# Shaping a minibinder against a halobacterial thioredoxin

The target is a thioredoxin from Halobacteria, a member of a family of small proteins that exchange disulfide bonds through a pair of cysteines.

Target sequence: MSDSQSDSDLADIRAQKRSELKQKLTEDTEDTEDTGDDTTNNEATTAKTPTDPIHITSADEFNAAVTEHDVVLVDFYADWCGPCQMLEPTVKSLAAETAATVLKVDIDQHQSLAQQYQVRGVPTLLLFNDAETVEQIVGVRDESTLRSLIQQYTQ

The binder is a helical miniprotein of 69 residues.

Starting design: PDDLYREFRDFIEDYRRDPGDDRLLREGERLLRKLERAVRRVRDDPERYSFFLNMLYYLQRILDAIRRR

The site on the target includes W80, C81 and P83 of the active-site motif, a patch formed by I107, D108 and Q111, and the R120–V122 loop with nearby V138. The binder meets it with its first and third helices and the loop leading into the third. Every structure and outcome here is computed, by predicting the complex and scoring its interface, and none is measured. Each round edits the running best, initially the starting design, and all edited positions are the binder's.

## The binder's periphery and the surroundings of target W80

Round 1 makes R16->K in the first helix, where the arginine has no steady contact with the target. The score is essentially unchanged, and the starting design stays. K16 makes no steady contact either, as might be expected of a like-charged swap away from the site. Binder E47 loses its hydrogen bonds to the backbone of target R120 and G121, apparently at little cost.

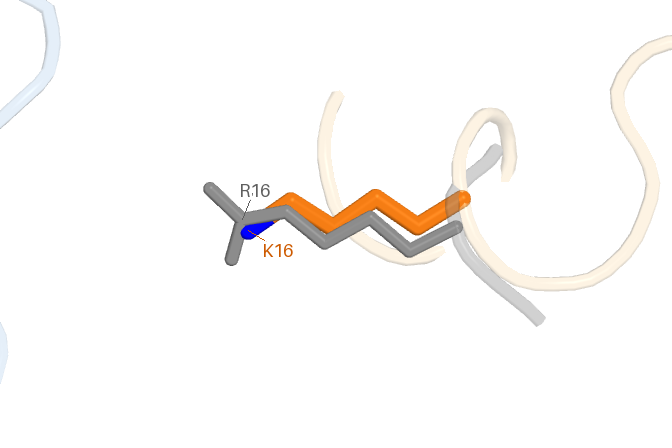
R16->K, with no target residue near enough to draw; close-ups show the old side chain in gray, the new one in orange and target residues in blue. Here and below, any dashes link polar atoms that lie close in one sampled model; a bond that most other predictions lack is treated as absent in the text.

Round 2 combines F8->W and E47->Q. F8 rests against target W80. E47 forms a salt bridge with target R120, hydrogen-bonds to the backbone of R120 and G121, and lies against both and V138. The variant is a far poorer predicted binder, and the model cannot place it reliably. A larger ring may crowd W80, and an amide gives up the charge pairing, but this round cannot separate the two effects.

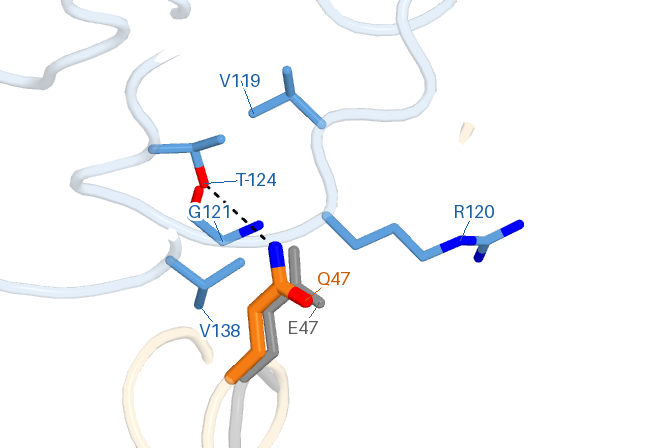
E47->Q beside target R120, G121 and V138.

Round 3 tries D44->G at a loop position that makes no steady target contact. The two designs score about level, so D44 stays. Glycine is also out of contact, and the loop seems to tolerate losing this side chain.

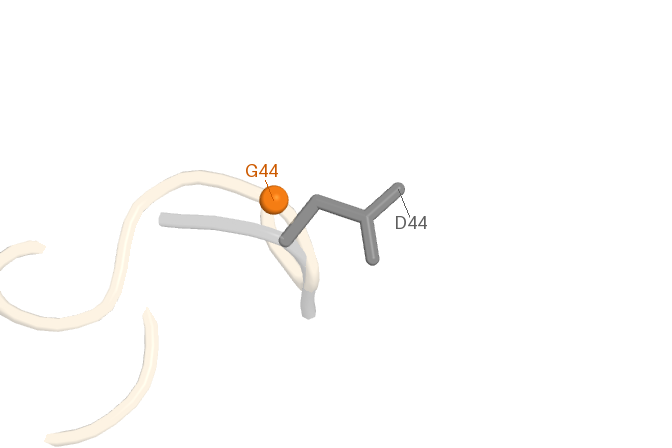
D44->G, with no target residue within drawing range.

In round 4, N54->M replaces a third-helix residue nestled against target W80, C81 and P83. By the score this is greatly inferior, and no dependable binding arrangement emerges. Methionine is longer than asparagine and lacks its polar amide, so it may fit poorly against the active-site motif.

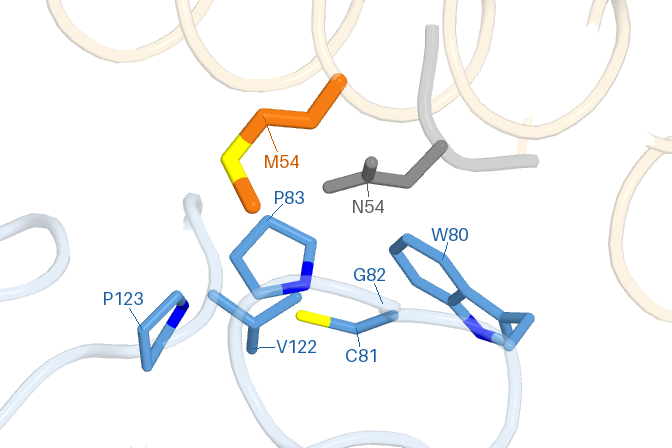
N54->M near target W80, C81, G82 and P83.

Round 5 makes Y5->A. The tyrosine lies against target W80 and Q111 and hydrogen-bonds to D108 and the backbone of I107. A much poorer predicted binder results, with its position on the target uncertain. Tyrosine offers both a broad ring for packing and a hydroxyl for hydrogen bonding, and the likely trouble is that alanine supplies neither.

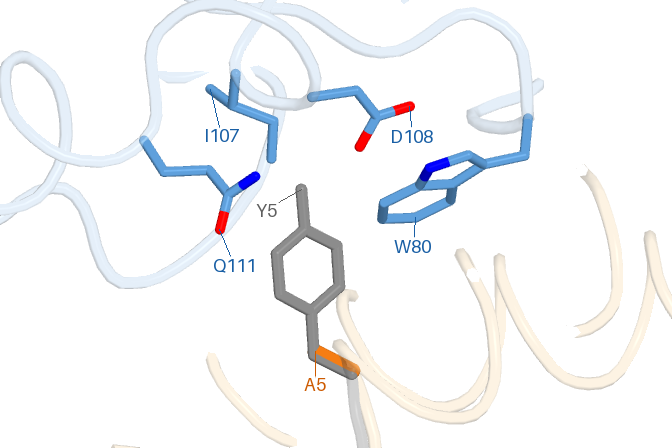
Y5->A, overlaid on the running best's pose, with target W80, I107, D108 and Q111.

Round 6 pairs Y5->A with E47->L, editing both the tyrosine beside target W80 and the glutamate paired with target R120. This variant is far inferior by the score and again has no trustworthy placement. Y5->A does as much alone, so we learn little about leucine at 47.

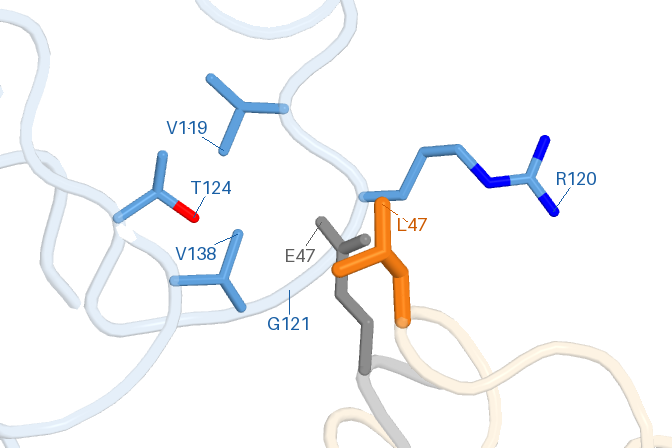
E47->L beside target R120, G121 and V138.

## Around target D108 and R120

Round 7 brings R9->S together with F51->M. R9 lies against target D108, forming a salt bridge with it and a hydrogen bond to its backbone. F51 sits among target W80, I107, G121 and V122. The pair makes a much poorer predicted binder that the model cannot dock with confidence. Losing a long charged side chain or a flat, rigid ring could each matter, and their shares are unresolved.

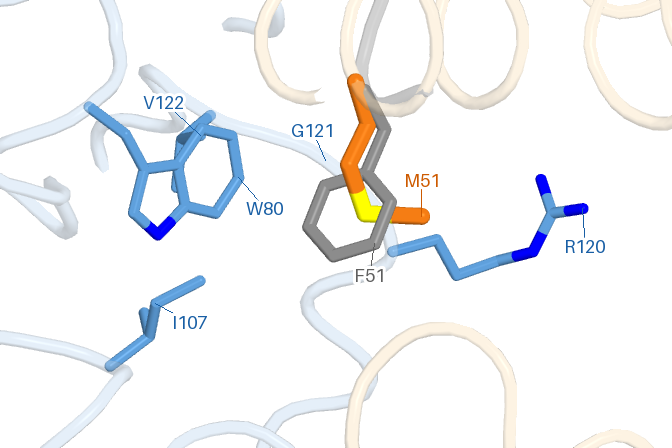
F51->M, overlaid on the running best's pose, with target W80, I107, G121 and V122.

Round 8 tests R9->K with R48->L. R9 is the partner of target D108, while R48 lies along target R120 and hydrogen-bonds to its backbone, despite their like charges. The outcome is far inferior by the score. K9 still touches D108 and L48 still touches R120, but the salt bridge and both backbone hydrogen bonds are gone. Those polar links may be worth more than any relief from charge repulsion.

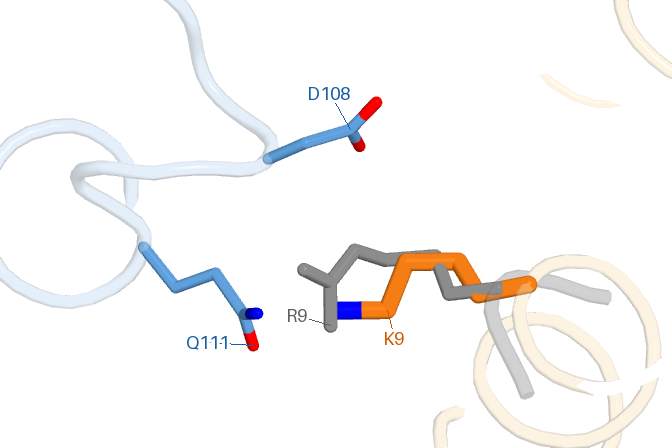
R9->K with target D108 and Q111.

Round 9 repeats R9->K, now with R48->M, replacing the same arginines at target D108 and R120. It too is a far poorer predicted binder. K9 keeps only its packing against D108, and M48 just grazes R120. Arginine's guanidinium group can donate hydrogen bonds in several directions, which these replacements may be unable to match. Since both rounds share K9, neither isolates position 48.

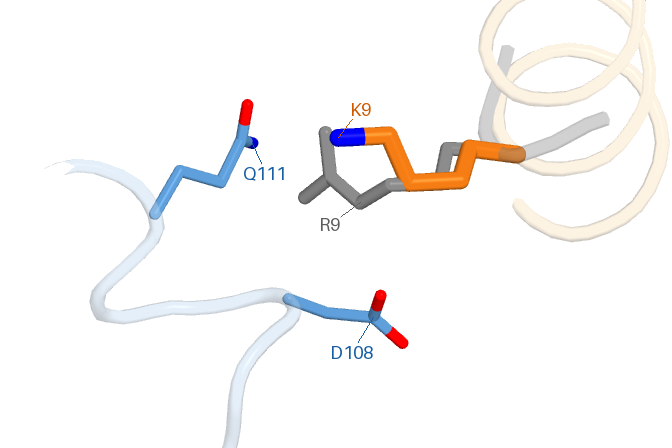
R9->K next to target D108 and Q111.

Round 10 makes D45->F, replacing a loop aspartate that forms a salt bridge with target R120. The variant is plainly inferior by the score. F45 finds no steady contact, and binder E47 also loses its salt bridge, packing and backbone hydrogen bond with R120. The aspartate may hold that flexible arginine where other binder residues can meet it.

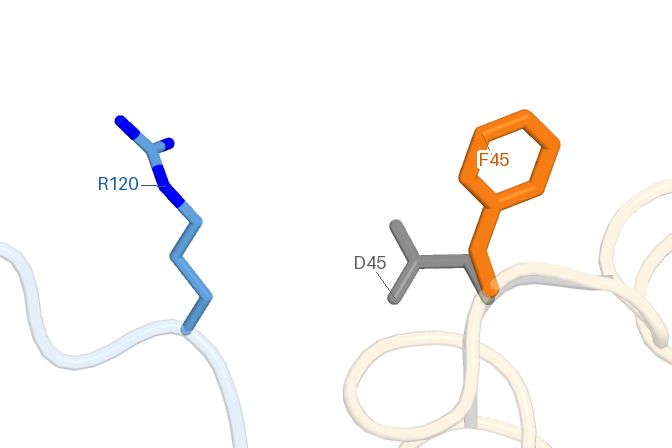
D45->F near target R120.

Round 11 combines E47->Y and N54->Q. E47 engages target R120, G121 and V138, and N54 sits against target W80, C81 and P83. Together the edits give a much poorer predicted binder. Y47 touches only V138, and Q54 keeps W80 and P83. Binder D45 and R9 both lose their salt bridges, and R9 its backbone hydrogen bond too. Two enlarged side chains may shift the whole binder, though neither can be singled out.

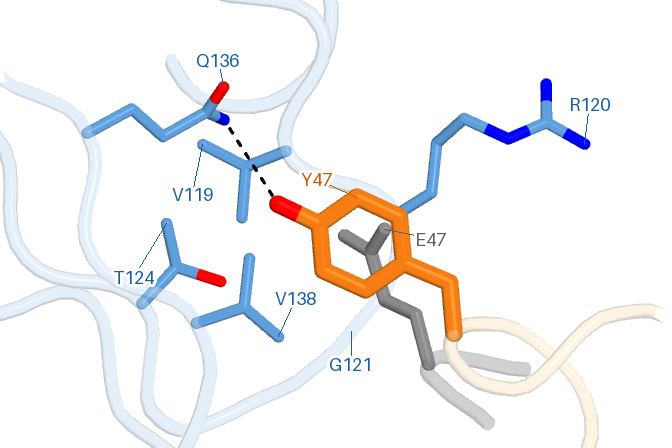
E47->Y with target R120, G121, Q136 and V138.

## The second helix and the two sides of the interface

Round 12 takes R16->K with V42->N, in the first and second helices. Neither original residue steadily touches the target. This is a better predicted binder, and it becomes the running best, carrying both edits forward. Neither new residue makes steady contact, and binder N54 no longer packs against target C81, so the contacts do not explain the gain. R16->K alone was neutral, which points toward N42 or the combination, perhaps acting through the binder's own fold.

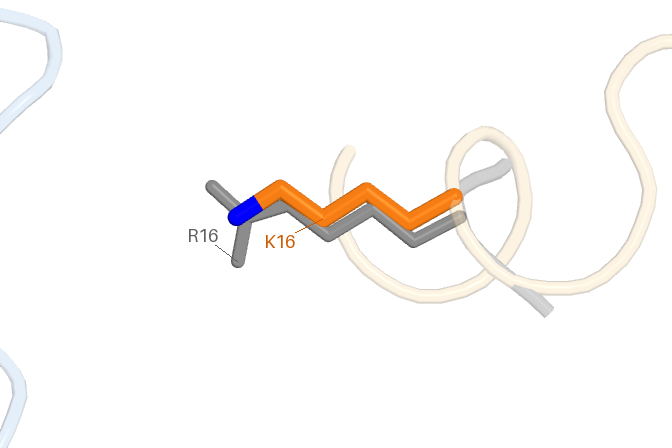
R16->K, with no target residue close enough to appear.

Round 13 tries F8->W by itself, at the ring that rests on target W80. The result is far inferior by the score, with no reliable placement. The edit is now isolated, and it could account for round 2 without E47->Q. The larger indole probably does not fit the space that phenylalanine fills.

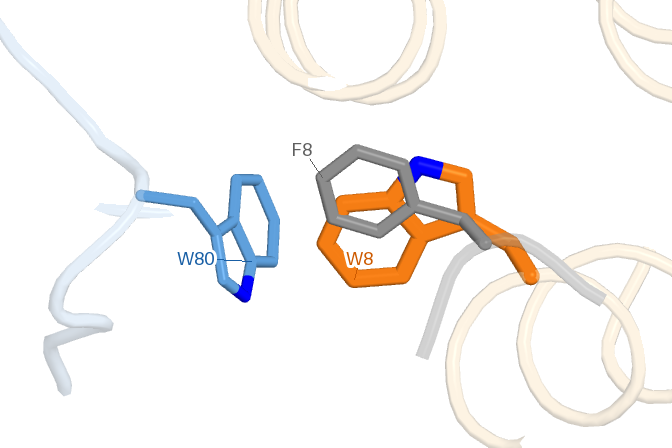
F8->W beside target W80.

Round 14 makes E47->V, replacing the glutamate that pairs with target R120, bonds to the backbone of R120 and G121, and touches V138. The variant is superior by the score and takes over as the running best. V47 packs against R120 and V138 without any polar bonds, while binder D45 keeps its salt bridge to R120. Across the interface, binder R9 trades its salt bridge and backbone hydrogen bond with target D108 for packing and a hydrogen bond with Q111.

A compact nonpolar side chain plausibly suits V138 and the hydrocarbon stretch of R120, and it avoids the cost of stripping water from a carboxylate. Glutamine, leucine and tyrosine were only tried alongside other edits, so they neither confirm nor refute this. R9's shift also cautions against blaming its lost salt bridge alone for rounds 8 and 9.

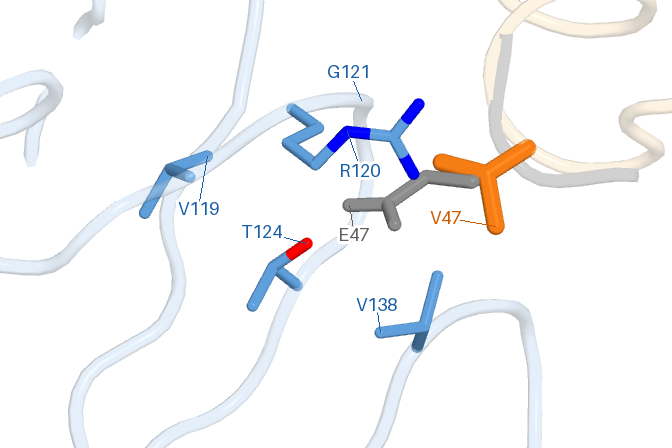
E47->V with target R120, G121 and V138.

## The binder's ends and the patch at target Q111

Round 15 makes R69->Q at the C-terminus, which has no steady target contact. Predicted binding is about the same, and R69 is retained. Q69 also stays clear of the target, so the charge here seems to matter little.

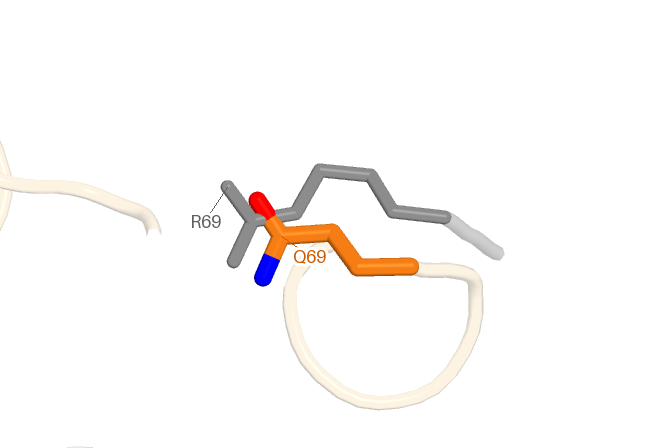
R69->Q, with no target residue near enough to show.

Round 16 tests Y5->R. In the running best, Y5 rests on target W80 and hydrogen-bonds to D108. Arginine gives a far poorer predicted binder whose placement is uncertain. Although it could in principle pair with D108, it fares badly just as alanine did, suggesting that the position needs tyrosine's aromatic shape.

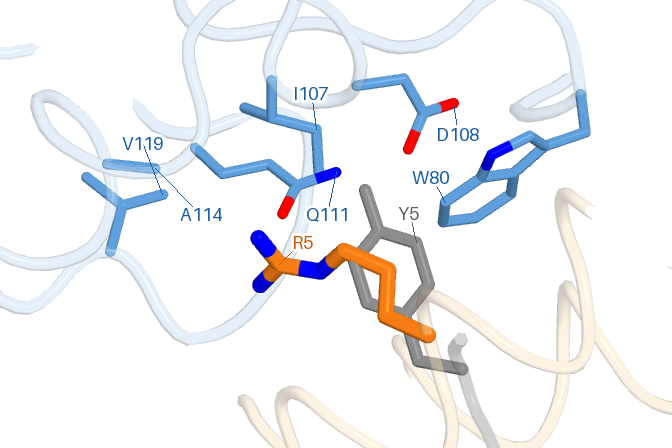
Y5->R among target W80, I107, D108 and Q111.

Round 17 combines D3->R and R6->Q, two first-helix positions without steady target contact. The score hardly moves, and neither edit is kept. R3 remains out of contact, Q6 brushes target Q111, and binder Y5 regains packing against Q111. These marginal contacts appear to add little.

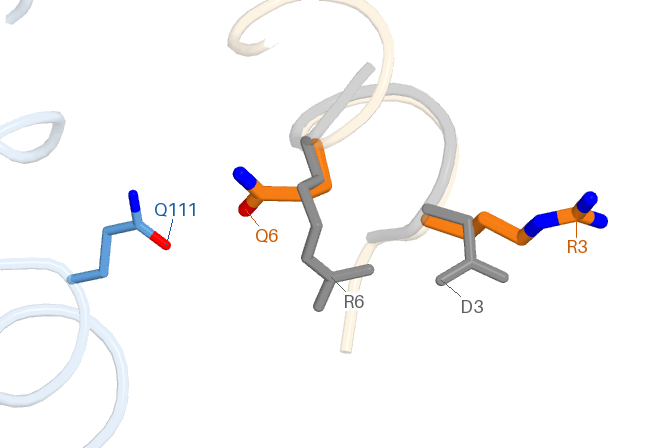
R6->Q and D3->R, with target Q111.

Round 18 makes R9->S alone. R9 now lies against target D108 and Q111 and hydrogen-bonds to Q111. The variant is a clearly poorer predicted binder. S9 only skims those residues, and renewed packing of binder Y5 on Q111 does not compensate. Serine is probably too short to span the gap. The loss is milder than in round 7, hinting that F51->M contributed there, although the parent designs differ.

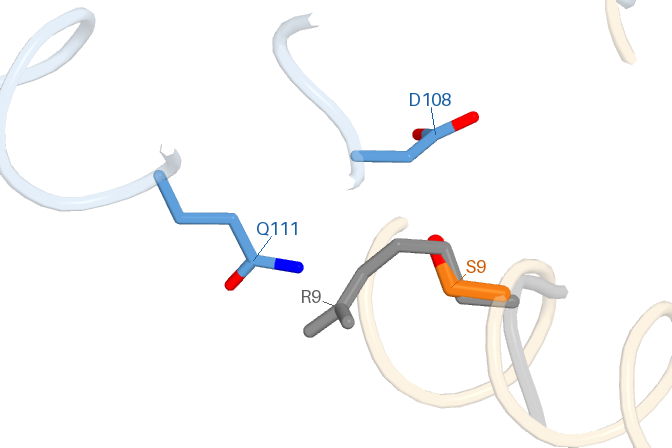
R9->S with target D108 and Q111.

## What the site asks of a binder

The best design overall comes from round 14 and carries R16->K, V42->N and E47->V. It is a better predicted binder than the starting design, and its interface is modelled with confidence.

Final design: PDDLYREFRDFIEDYKRDPGDDRLLREGERLLRKLERAVRRNRDDPVRYSFFLNMLYYLQRILDAIRRR

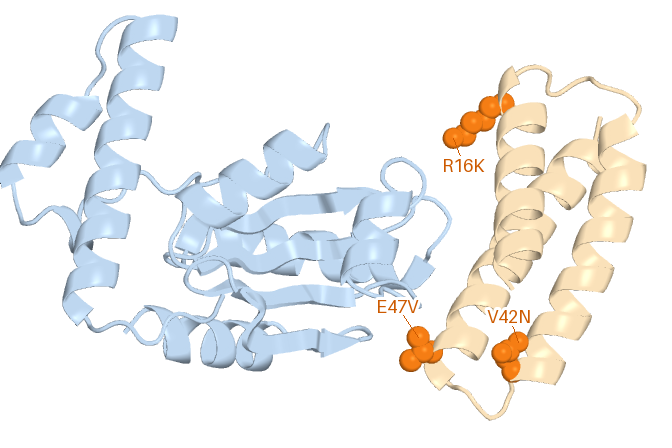
The final complex, with the target in pale blue, the binder in pale orange and side chains that differ from the start as orange spheres.

The predictions favor a close-fitting collar around target W80, made of binder Y5, F8, F51, N54, M55 and Y58. Single edits support tyrosine at 5, which also bonds to target D108, phenylalanine at 8, and compact asparagine at 54 beside target P83. The case for F51 is less direct, and M55 and Y58 are untested.

On one flank, the predictions favor a long arginine at binder position 9, reaching target D108 and Q111. On the other, they favor aspartate at 45 to pair with target R120 and a small nonpolar valine at 47 against R120 and V138. R48 bonds to the R120 backbone and seems worth keeping, though it is never edited alone. Outside the interface, edits at 3, 6, 16, 44 and 69 change little, while N42 accompanies an unexplained gain.

The changes to avoid, by these predictions, are enlarging the side chains at 8 or 54, removing the ring at 5, cutting back the arginine at 9, and replacing the acid at 45 with a bulky nonpolar group.